# Designing a minibinder against bacterial MsrA

The starting design was a helical minibinder of 91 residues, and the model could not place it on its target with any confidence. That target was bacterial peptide methionine sulfoxide reductase MsrA, an enzyme that repairs oxidized methionine. All the structures and binding outcomes here were predicted by computer, and none was measured.

Target sequence: MEKEAIFAGGCFWCIEAAFVDMEGVLEVTSGYTDHYEAVKVVYDPDKVAYEKLLERFWQQIDPTDPNGQFADVGPQYRTAIFYADDAQKRAAEKSRDELDRSGKFEEPIVTEILPVGEFYPAEDYHQEYYRKNPTHYKLYKAGSGREGYIKKTWGKD

Starting binder: QTFSKEEIKEMIKEAVRQTLEEMPDVNPEEVDEILEIVVEVAEEVPEDDSFEELVQKILERAGNDPDLARVVKAFAVNAMRKMAEEELANQ

This is the structural model for those sequences.
């Protein structure tokens, strides 16, 4: 029984790449929902829990930035979790509350938790960008500051 | 609140250099192409604070290649953010 999870974390090239290698993730599609850049993750809930997808998502973003993500400024680059049912909503809220209470961030967490709407796949050249254009992808991720942020915030021990 | 052309250029060069040190499988020809455009954009950055002018110059240099434009923009914006952080830390 396949399920879908939708996340907005700024540049969807980076967010797609974050999920593609997780066991139990069957497909990741970059696209748009409610004017956000987002990814749709199709997963097998018997192999990977939604909570593990949430954990991976939080590790990719600056959840305190209300205006975008790293070098991408604009409303389409804001962070959000789009829930498909009450179980996903409760899990997302719990994970955000736990992260906020952890004291990991100096600023409040502003990532939105919104009901899922229509998802529009991006053009084919955006899909699997990390694989099709690996040098550009790596330069973008590093140059934007996302890679350095992840290492600083979530790195070793 | 403005950065000299030389400071912007050096910040961008350093950001790219650090990136290369972390990426052992990088295609050097693609890196050189991107670096040339990033450096050229940095040399043309106005001395005022106009983010919109910076974005416009990036688009002009990248022509019809929106992927290249996005990479160049990422480096330029991040370099400017790092310079602002350094300025704040030195107070």
């Amino acid at each position: 029984m396949e399920k879908e999870a939708i996340f907005a974390g700024g540049c969807f090239w980076c967010i797609e790449a974050a999920f593609v290698d997780m066991e139990g993730v069957l497909e990741v599609t970059s696209g748009y929902t409610d004017h956000y850049e987002a990814v749709k993750v199709v997963y097998d809930p018997d192999k990977v829990a939604y909570e593990k997808l949430l954990e991976r998502f939080w590790q990719q973003i600056d959840p305190t930035d209300p205006n975008g993500q790293f070098a991408d400024v604009g409303p389409q680059y804001r962070t959000a979790i789009f829930y498909a049912d009450d179980a996903q909503k409760r899990a997302a809220e719990k994970s955000r509350d736990e992260l906020d209470r952890s004291g990991k961030f100096e600023e409040p967490i502003v990532t939105e938790i919104l009901p899922v709407g229509e998802f529009y796949p991006a053009e084919d050249y955006h899909q699997e960008y990390y694989r099709k254009n690996p040098t550009h992808y790596k330069l973008y991720k590093a140059g934007s500051g996302r890679e350095g942020y992840i290492k600083k915030t979530w790195g070793k021990d | 609140q403005t950065f000299s052309k030389e400071e912007i250029k050096e910040m961008i060069k350093e950001a790219v250099r650090q990136t290369l040190e972390e990426m052992p499988d990088v295609n050097p020809e693609e890196v050189d192409e991107i670096l040339e455009i990033v450096v050229e954009v940095a040399e043309e950055v106005p001395e005022d604070d106009s983010f919109e002018e910076l974005v416009q110059k990036i688009l002009e240099r990248a022509g019809n290649d929106p992927d290249l434009a996005r990479v160049v923009k990422a480096f330029a914006v991040n370099a400017m953010r790092k310079m602002a952080e350094e300025e704040l830390a030195n107070q």

A script chose the changes, and each candidate was built from the running best and compared with it.

1. The first candidate made the change D67E in the binder's fourth helix, where the aspartate had no contacts that could be trusted. Predicted affinity decreased. Glutamate kept the negative charge and added reach, but the binder still had no settled position, so the structure offered no explanation.

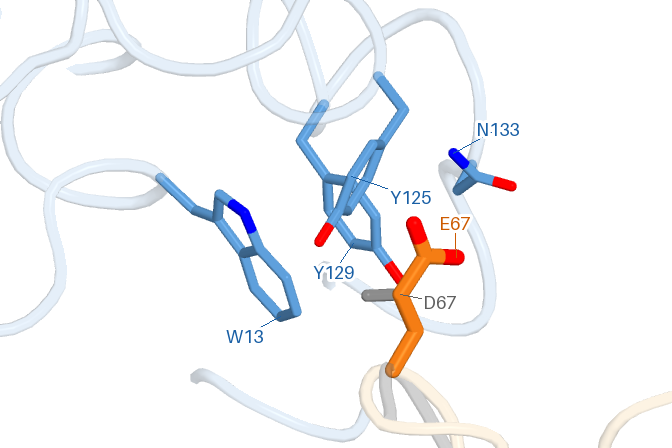
D67E is shown with the old side chain in gray, the new one in orange, and target residues W13, Y125, Y129 and N133 in blue. Each close-up shows one of several predicted models, with close polar atoms joined by dashes; a bond that most other predictions lack is treated as absent in the text.

2. Further along that helix, N78E replaced a neutral amide, also without known partners, with a longer, acidic side chain. This candidate came out behind in the prediction. Its placement remained uncertain, and N78 stayed.

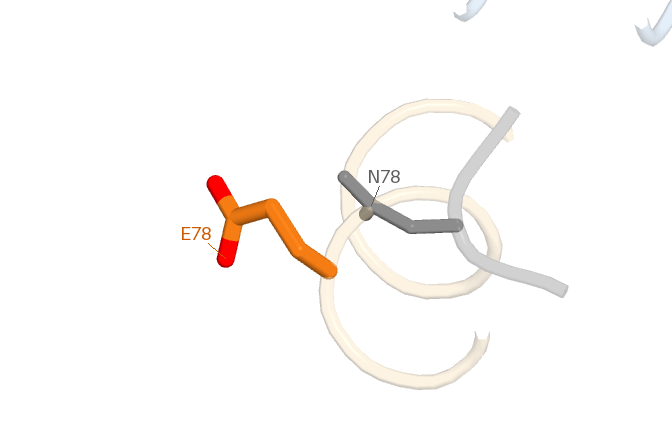
N78E is shown with the old binder laid onto the new pose and no target residue near enough to draw.

3. N78D put a negative charge at the same unplaced position while keeping roughly the shape of asparagine. The design was less likely to bind, by the model. Both acids had now fared poorly, hinting that negative charge was unwelcome here, though neither gave a reliable interface to inspect.

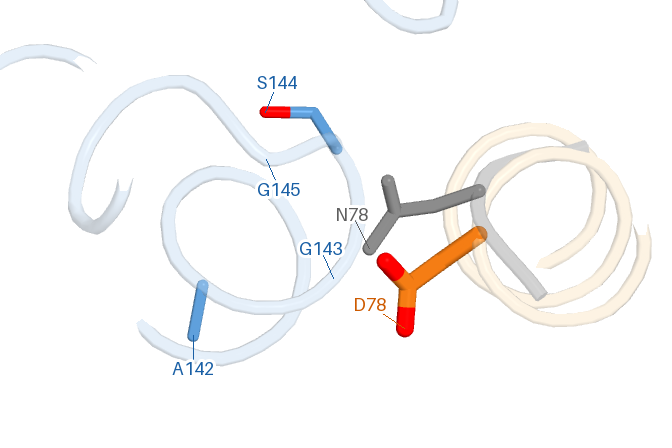
N78D appears beside target residues A142, G143, S144 and G145.

4. This candidate combined T19V in the first helix, V55R in the third and F75Y in the fourth, none at a position with established contacts. The set was predicted to impair binding. The complex stayed ill-defined, and the effect could not be assigned to any single change.

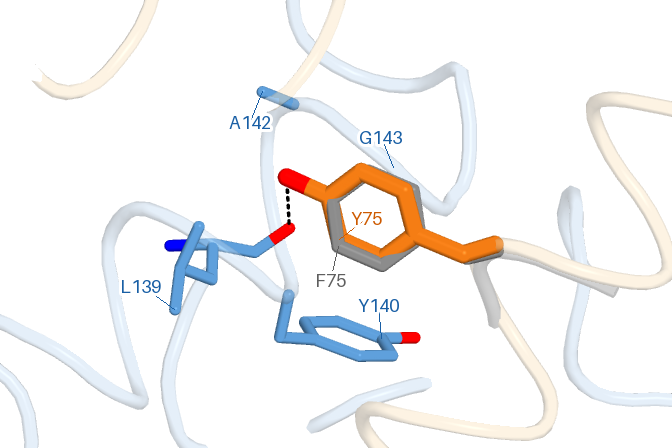
F75Y is drawn with target residues L139, Y140, A142 and G143.

5. R81Q removed a positive charge from the fourth helix, where the arginine's partners were unknown. The binder was predicted to bind more weakly. No dependable arrangement emerged to show why, and the starting design remained the running best.

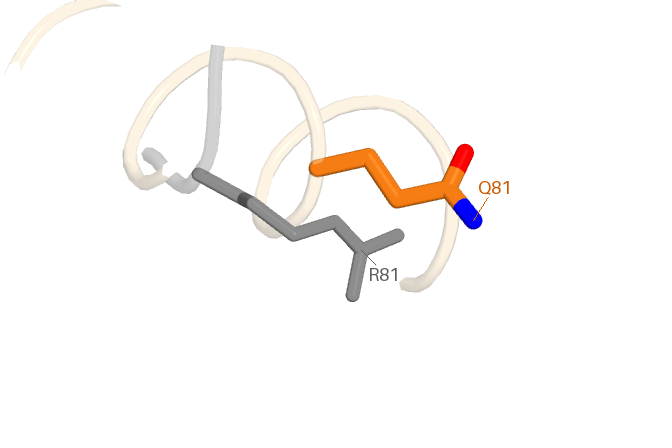
R81Q is shown with the old binder superimposed on the new pose and no target residue within drawing range.

6. M23H exchanged a methionine with no assignable contacts for histidine, in the loop after the first helix. Predicted affinity increased greatly. The binder now took up a definite position, with H23 resting against the target's K138 and hydrogen bonding to its E147. The histidine ring probably suited this charged patch because it can both lie along a lysine and donate a hydrogen bond to a carboxylate, which methionine's side chain cannot. This became the running best.

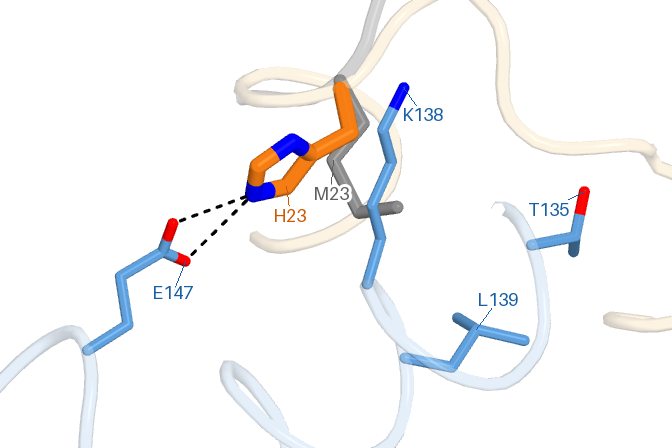
M23H is shown among target residues T135, K138, L139 and E147.

7. In the same loop, V26L enlarged a valine that touched the target's T135, K138 and L139. Predicted binding was essentially unchanged. Leucine still met T135 and K138 but no longer L139, so its extra carbon apparently bought little. The running best kept valine.

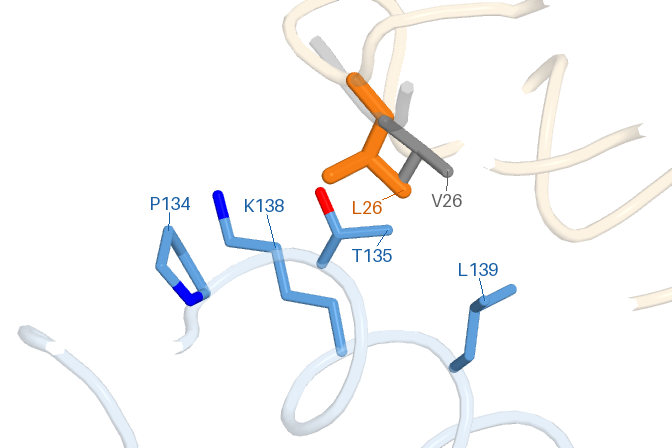
V26L appears with target residues P134, T135, K138 and L139.

8. D67I put a branched hydrocarbon in place of an aspartate that lay against the target's W13 and Y129 and hydrogen bonded to the tyrosine. The candidate came out far behind in the prediction and lost its clear placement. Isoleucine's side chain cannot accept a hydrogen bond, which was a plausible cause.

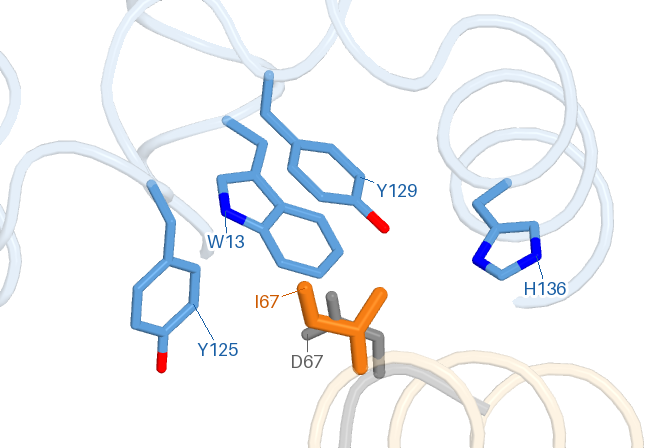
D67I is drawn alongside target residues W13, Y125, Y129 and H136.

9. V71A trimmed a fourth-helix valine nestled among the target's H136, L139 and Y140. By the model, the result was much less likely to bind, and it no longer docked reliably. Alanine's lone methyl group was probably too small to fill the space between the leucine and the rings, so valine stayed.

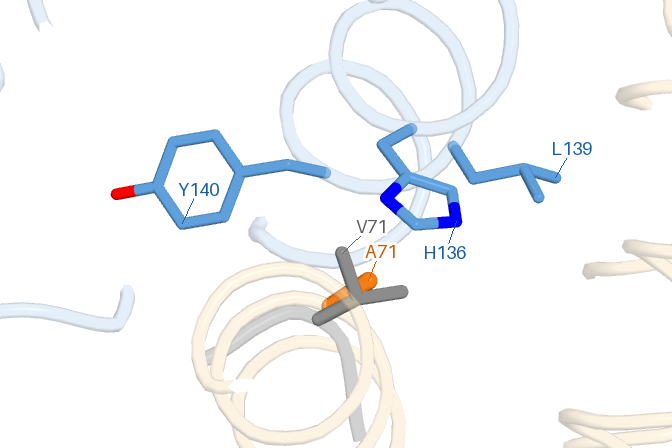
V71A is shown with target residues H136, L139 and Y140.

10. A74Y and N78L came together. The binder's A74 sat against the target's Y140 and S144, while its N78 touched S144 and hydrogen bonded to the target backbone at G143. The pair was predicted to impair binding severely, leaving no trustworthy complex. Tyrosine may have been too bulky for alanine's place, but its effect could not be separated from the leucine's.

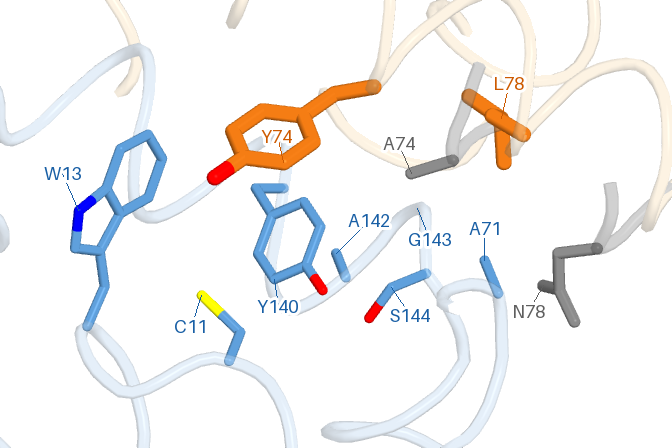
A74Y and N78L appear with target residues including W13, A71, Y140, G143 and S144.

11. A74V alone added two methyl groups to that same alanine, facing the target's Y140 and S144. Predicted affinity decreased sharply, and the binder's position again became uncertain. The helices probably approached too closely here to admit a branched side chain, and valine's lower preference for helices may have added to the cost.

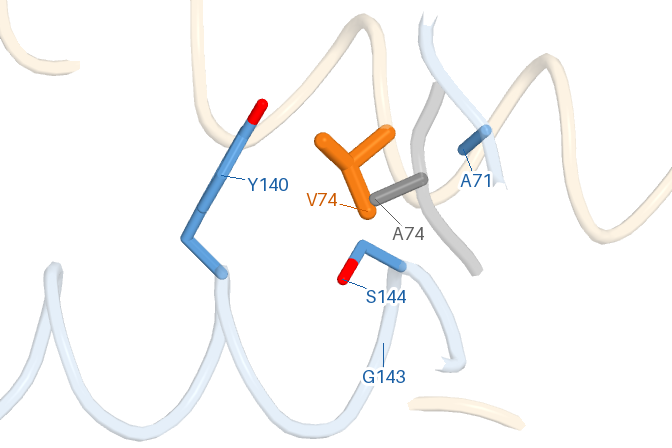
A74V is drawn beside target residues A71, Y140, G143 and S144.

12. Back in the loop, D25N neutralized an aspartate that formed a salt bridge with the target's K138. This candidate was predicted to bind far more weakly and could not be placed with confidence. Since the shape hardly changed, the lost charge seemed the likeliest reason, at least in this version of the binder. The running best still carried only M23H.

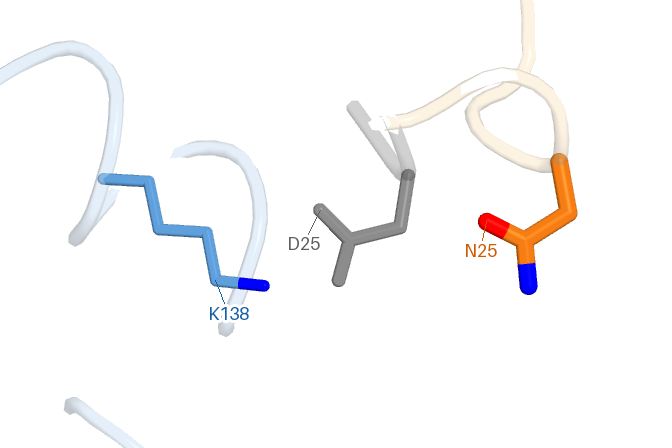
D25N is shown with the target's K138, the candidate laid onto the earlier design's pose.

13. L20R introduced a long, positive side chain in the first helix, where leucine had made no consistent contact with the target. The design came out ahead in the prediction and became the running best. Arginine found no regular partner on the target either. Elsewhere, the binder's I34 settled against the target's H136, and its N27 lost a backbone hydrogen bond to the target's T135, suggesting an indirect benefit through a shift in fit.

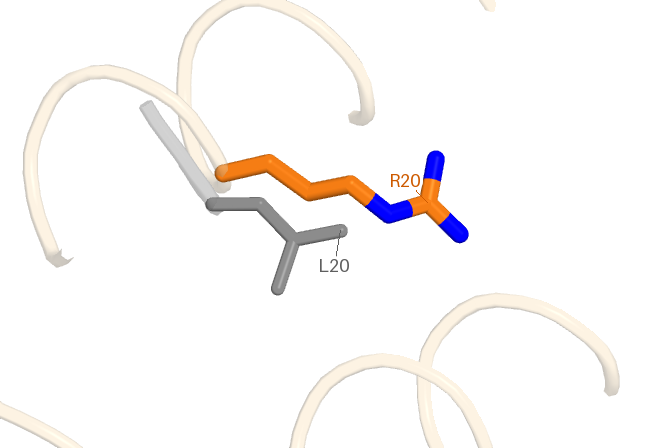
L20R is shown with no target residue close enough to draw.

14. N27S altered a loop residue now without a lasting target contact, while D67L replaced the aspartate that touched the target's W13 and Y129 and hydrogen bonded to Y125 and Y129. Together they made binding much less likely, by the model, and the docking became unreliable. Losing the bonds to the tyrosines would fit the D67I result, although N27S may have contributed.

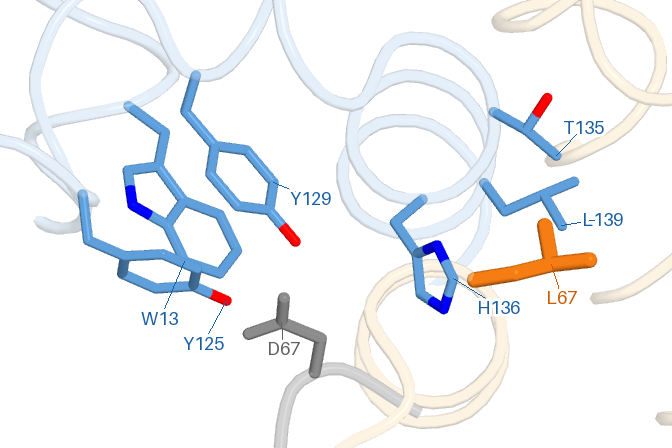
D67L is laid onto the earlier design's pose among target residues including W13, Y125, Y129 and H136.

15. The next candidate paired E22A in the first helix with V31T in the second. The glutamate formed a salt bridge with the target's K151 but also sat near its negatively charged E147, and the valine only grazed the target's T135 and L139. Predicted affinity increased, and both changes were kept. A22 just brushed E147, while T31 rested on L139. The binder's R70 gained a hydrogen bond to the target's Y140 and left its C11. The salt bridge from binder D25 to target K138 also disappeared, so it was apparently dispensable in this setting. Relief of charge repulsion, closer packing or both could explain the gain.

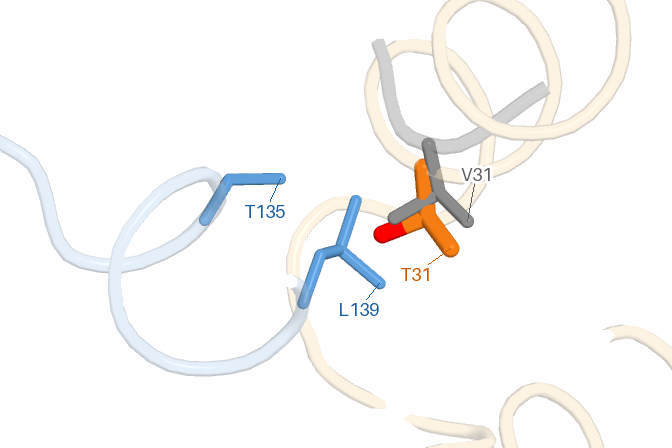
V31T appears next to target residues T135 and L139.

16. V26L, F51Y and N78W were made together. In the binder, V26 now only skimmed the target's K138, F51 in the third helix had no persistent target contact, and N78 still met the target's S144 and bonded to the backbone of G143. The combination was predicted to bind more tightly and became the running best. W78 spread across the target's F70, A71, S144 and G145, L26 lay against its T135 and K138, and Y51 stayed uninvolved. The binder's D67 also began packing against the target's Y125. Tryptophan's broad ring may have more than repaid the lost hydrogen bond, but no change was tested alone in this background.

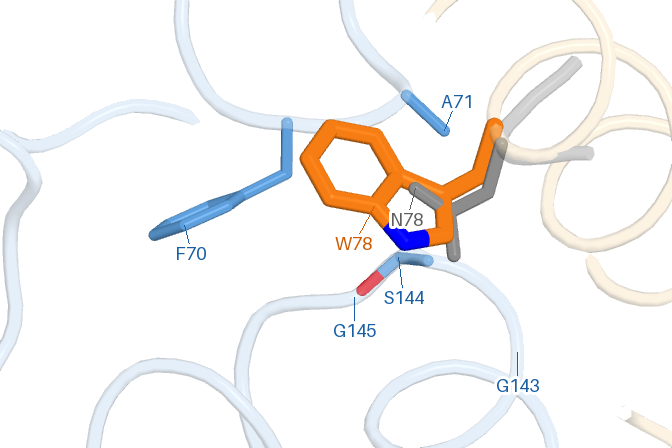
N78W is drawn with target residues F70, A71, G143, S144 and G145.

17. D67L by itself replaced an aspartate that hydrogen bonded to the target's Y125 and Y129 and pressed against both of them and H136. Predicted affinity decreased steeply, and the model lost confidence in where the binder sat. Leucine resembles aspartate in shape but has no carboxylate, which pointed to the polar interactions as the important feature. Aspartate stayed.

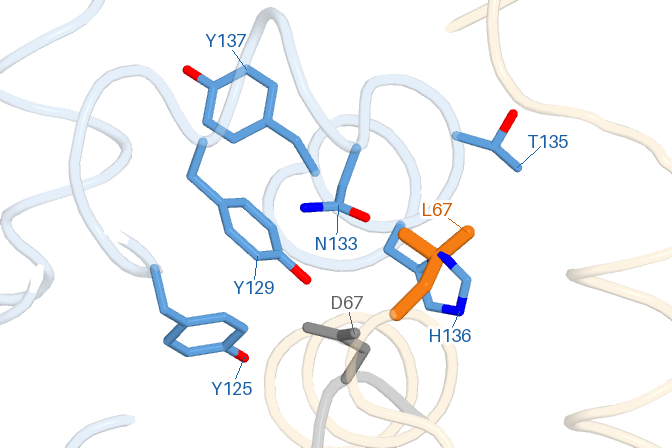
D67L is superimposed on the earlier design's pose with target residues including Y125, Y129, N133 and H136.

The best design overall was candidate 16, carrying L20R, E22A, M23H, V26L, V31T, F51Y and N78W. It came out far ahead of the start in the prediction, with a confidently modelled interface.

Final binder: QTFSKEEIKEMIKEAVRQTREAHPDLNPEETDEILEIVVEVAEEVPEDDSYEELVQKILERAGNDPDLARVVKAFAVWAMRKMAEEELANQ

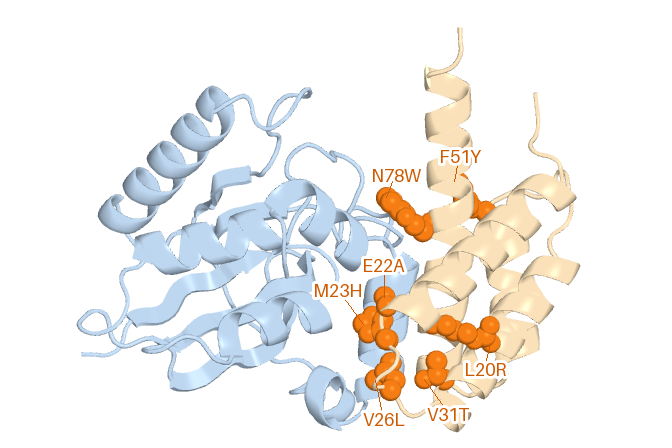
The whole final complex is shown with the target in pale blue, the binder in pale orange, and side chains that differ from the start as orange spheres.

Against this target, the predictions favor a binder that lays its fourth helix along the target's helix from T135 to S144. Binder position 67 wants an aspartate to accept hydrogen bonds from the target's Y125 and Y129. Position 71 wants a valine's nonpolar bulk among the target's H136, L139 and Y140, and position 74 a small alanine against its Y140 and S144. Position 78 has room for a tryptophan reaching the target's F70 and A71, though that evidence came from a combined change. In the final model, the binder's R70 and R81 add salt bridges to the target's D72 and D65, respectively.

Outside that helix, the predictions most clearly favor histidine at binder position 23, meeting the target's K138 and E147. The binder's L26, E30, T31, I34 and L35 cover the target surface around T135 and L139, and arginine at binder position 20 seems to help indirectly. The changes to avoid are a hydrocarbon side chain at 67, a smaller one at 71 and a larger one at 74. More tentatively, the predictions favor keeping the binder's D25 while leaving acids out of position 78 and position 22, which faces the target's E147.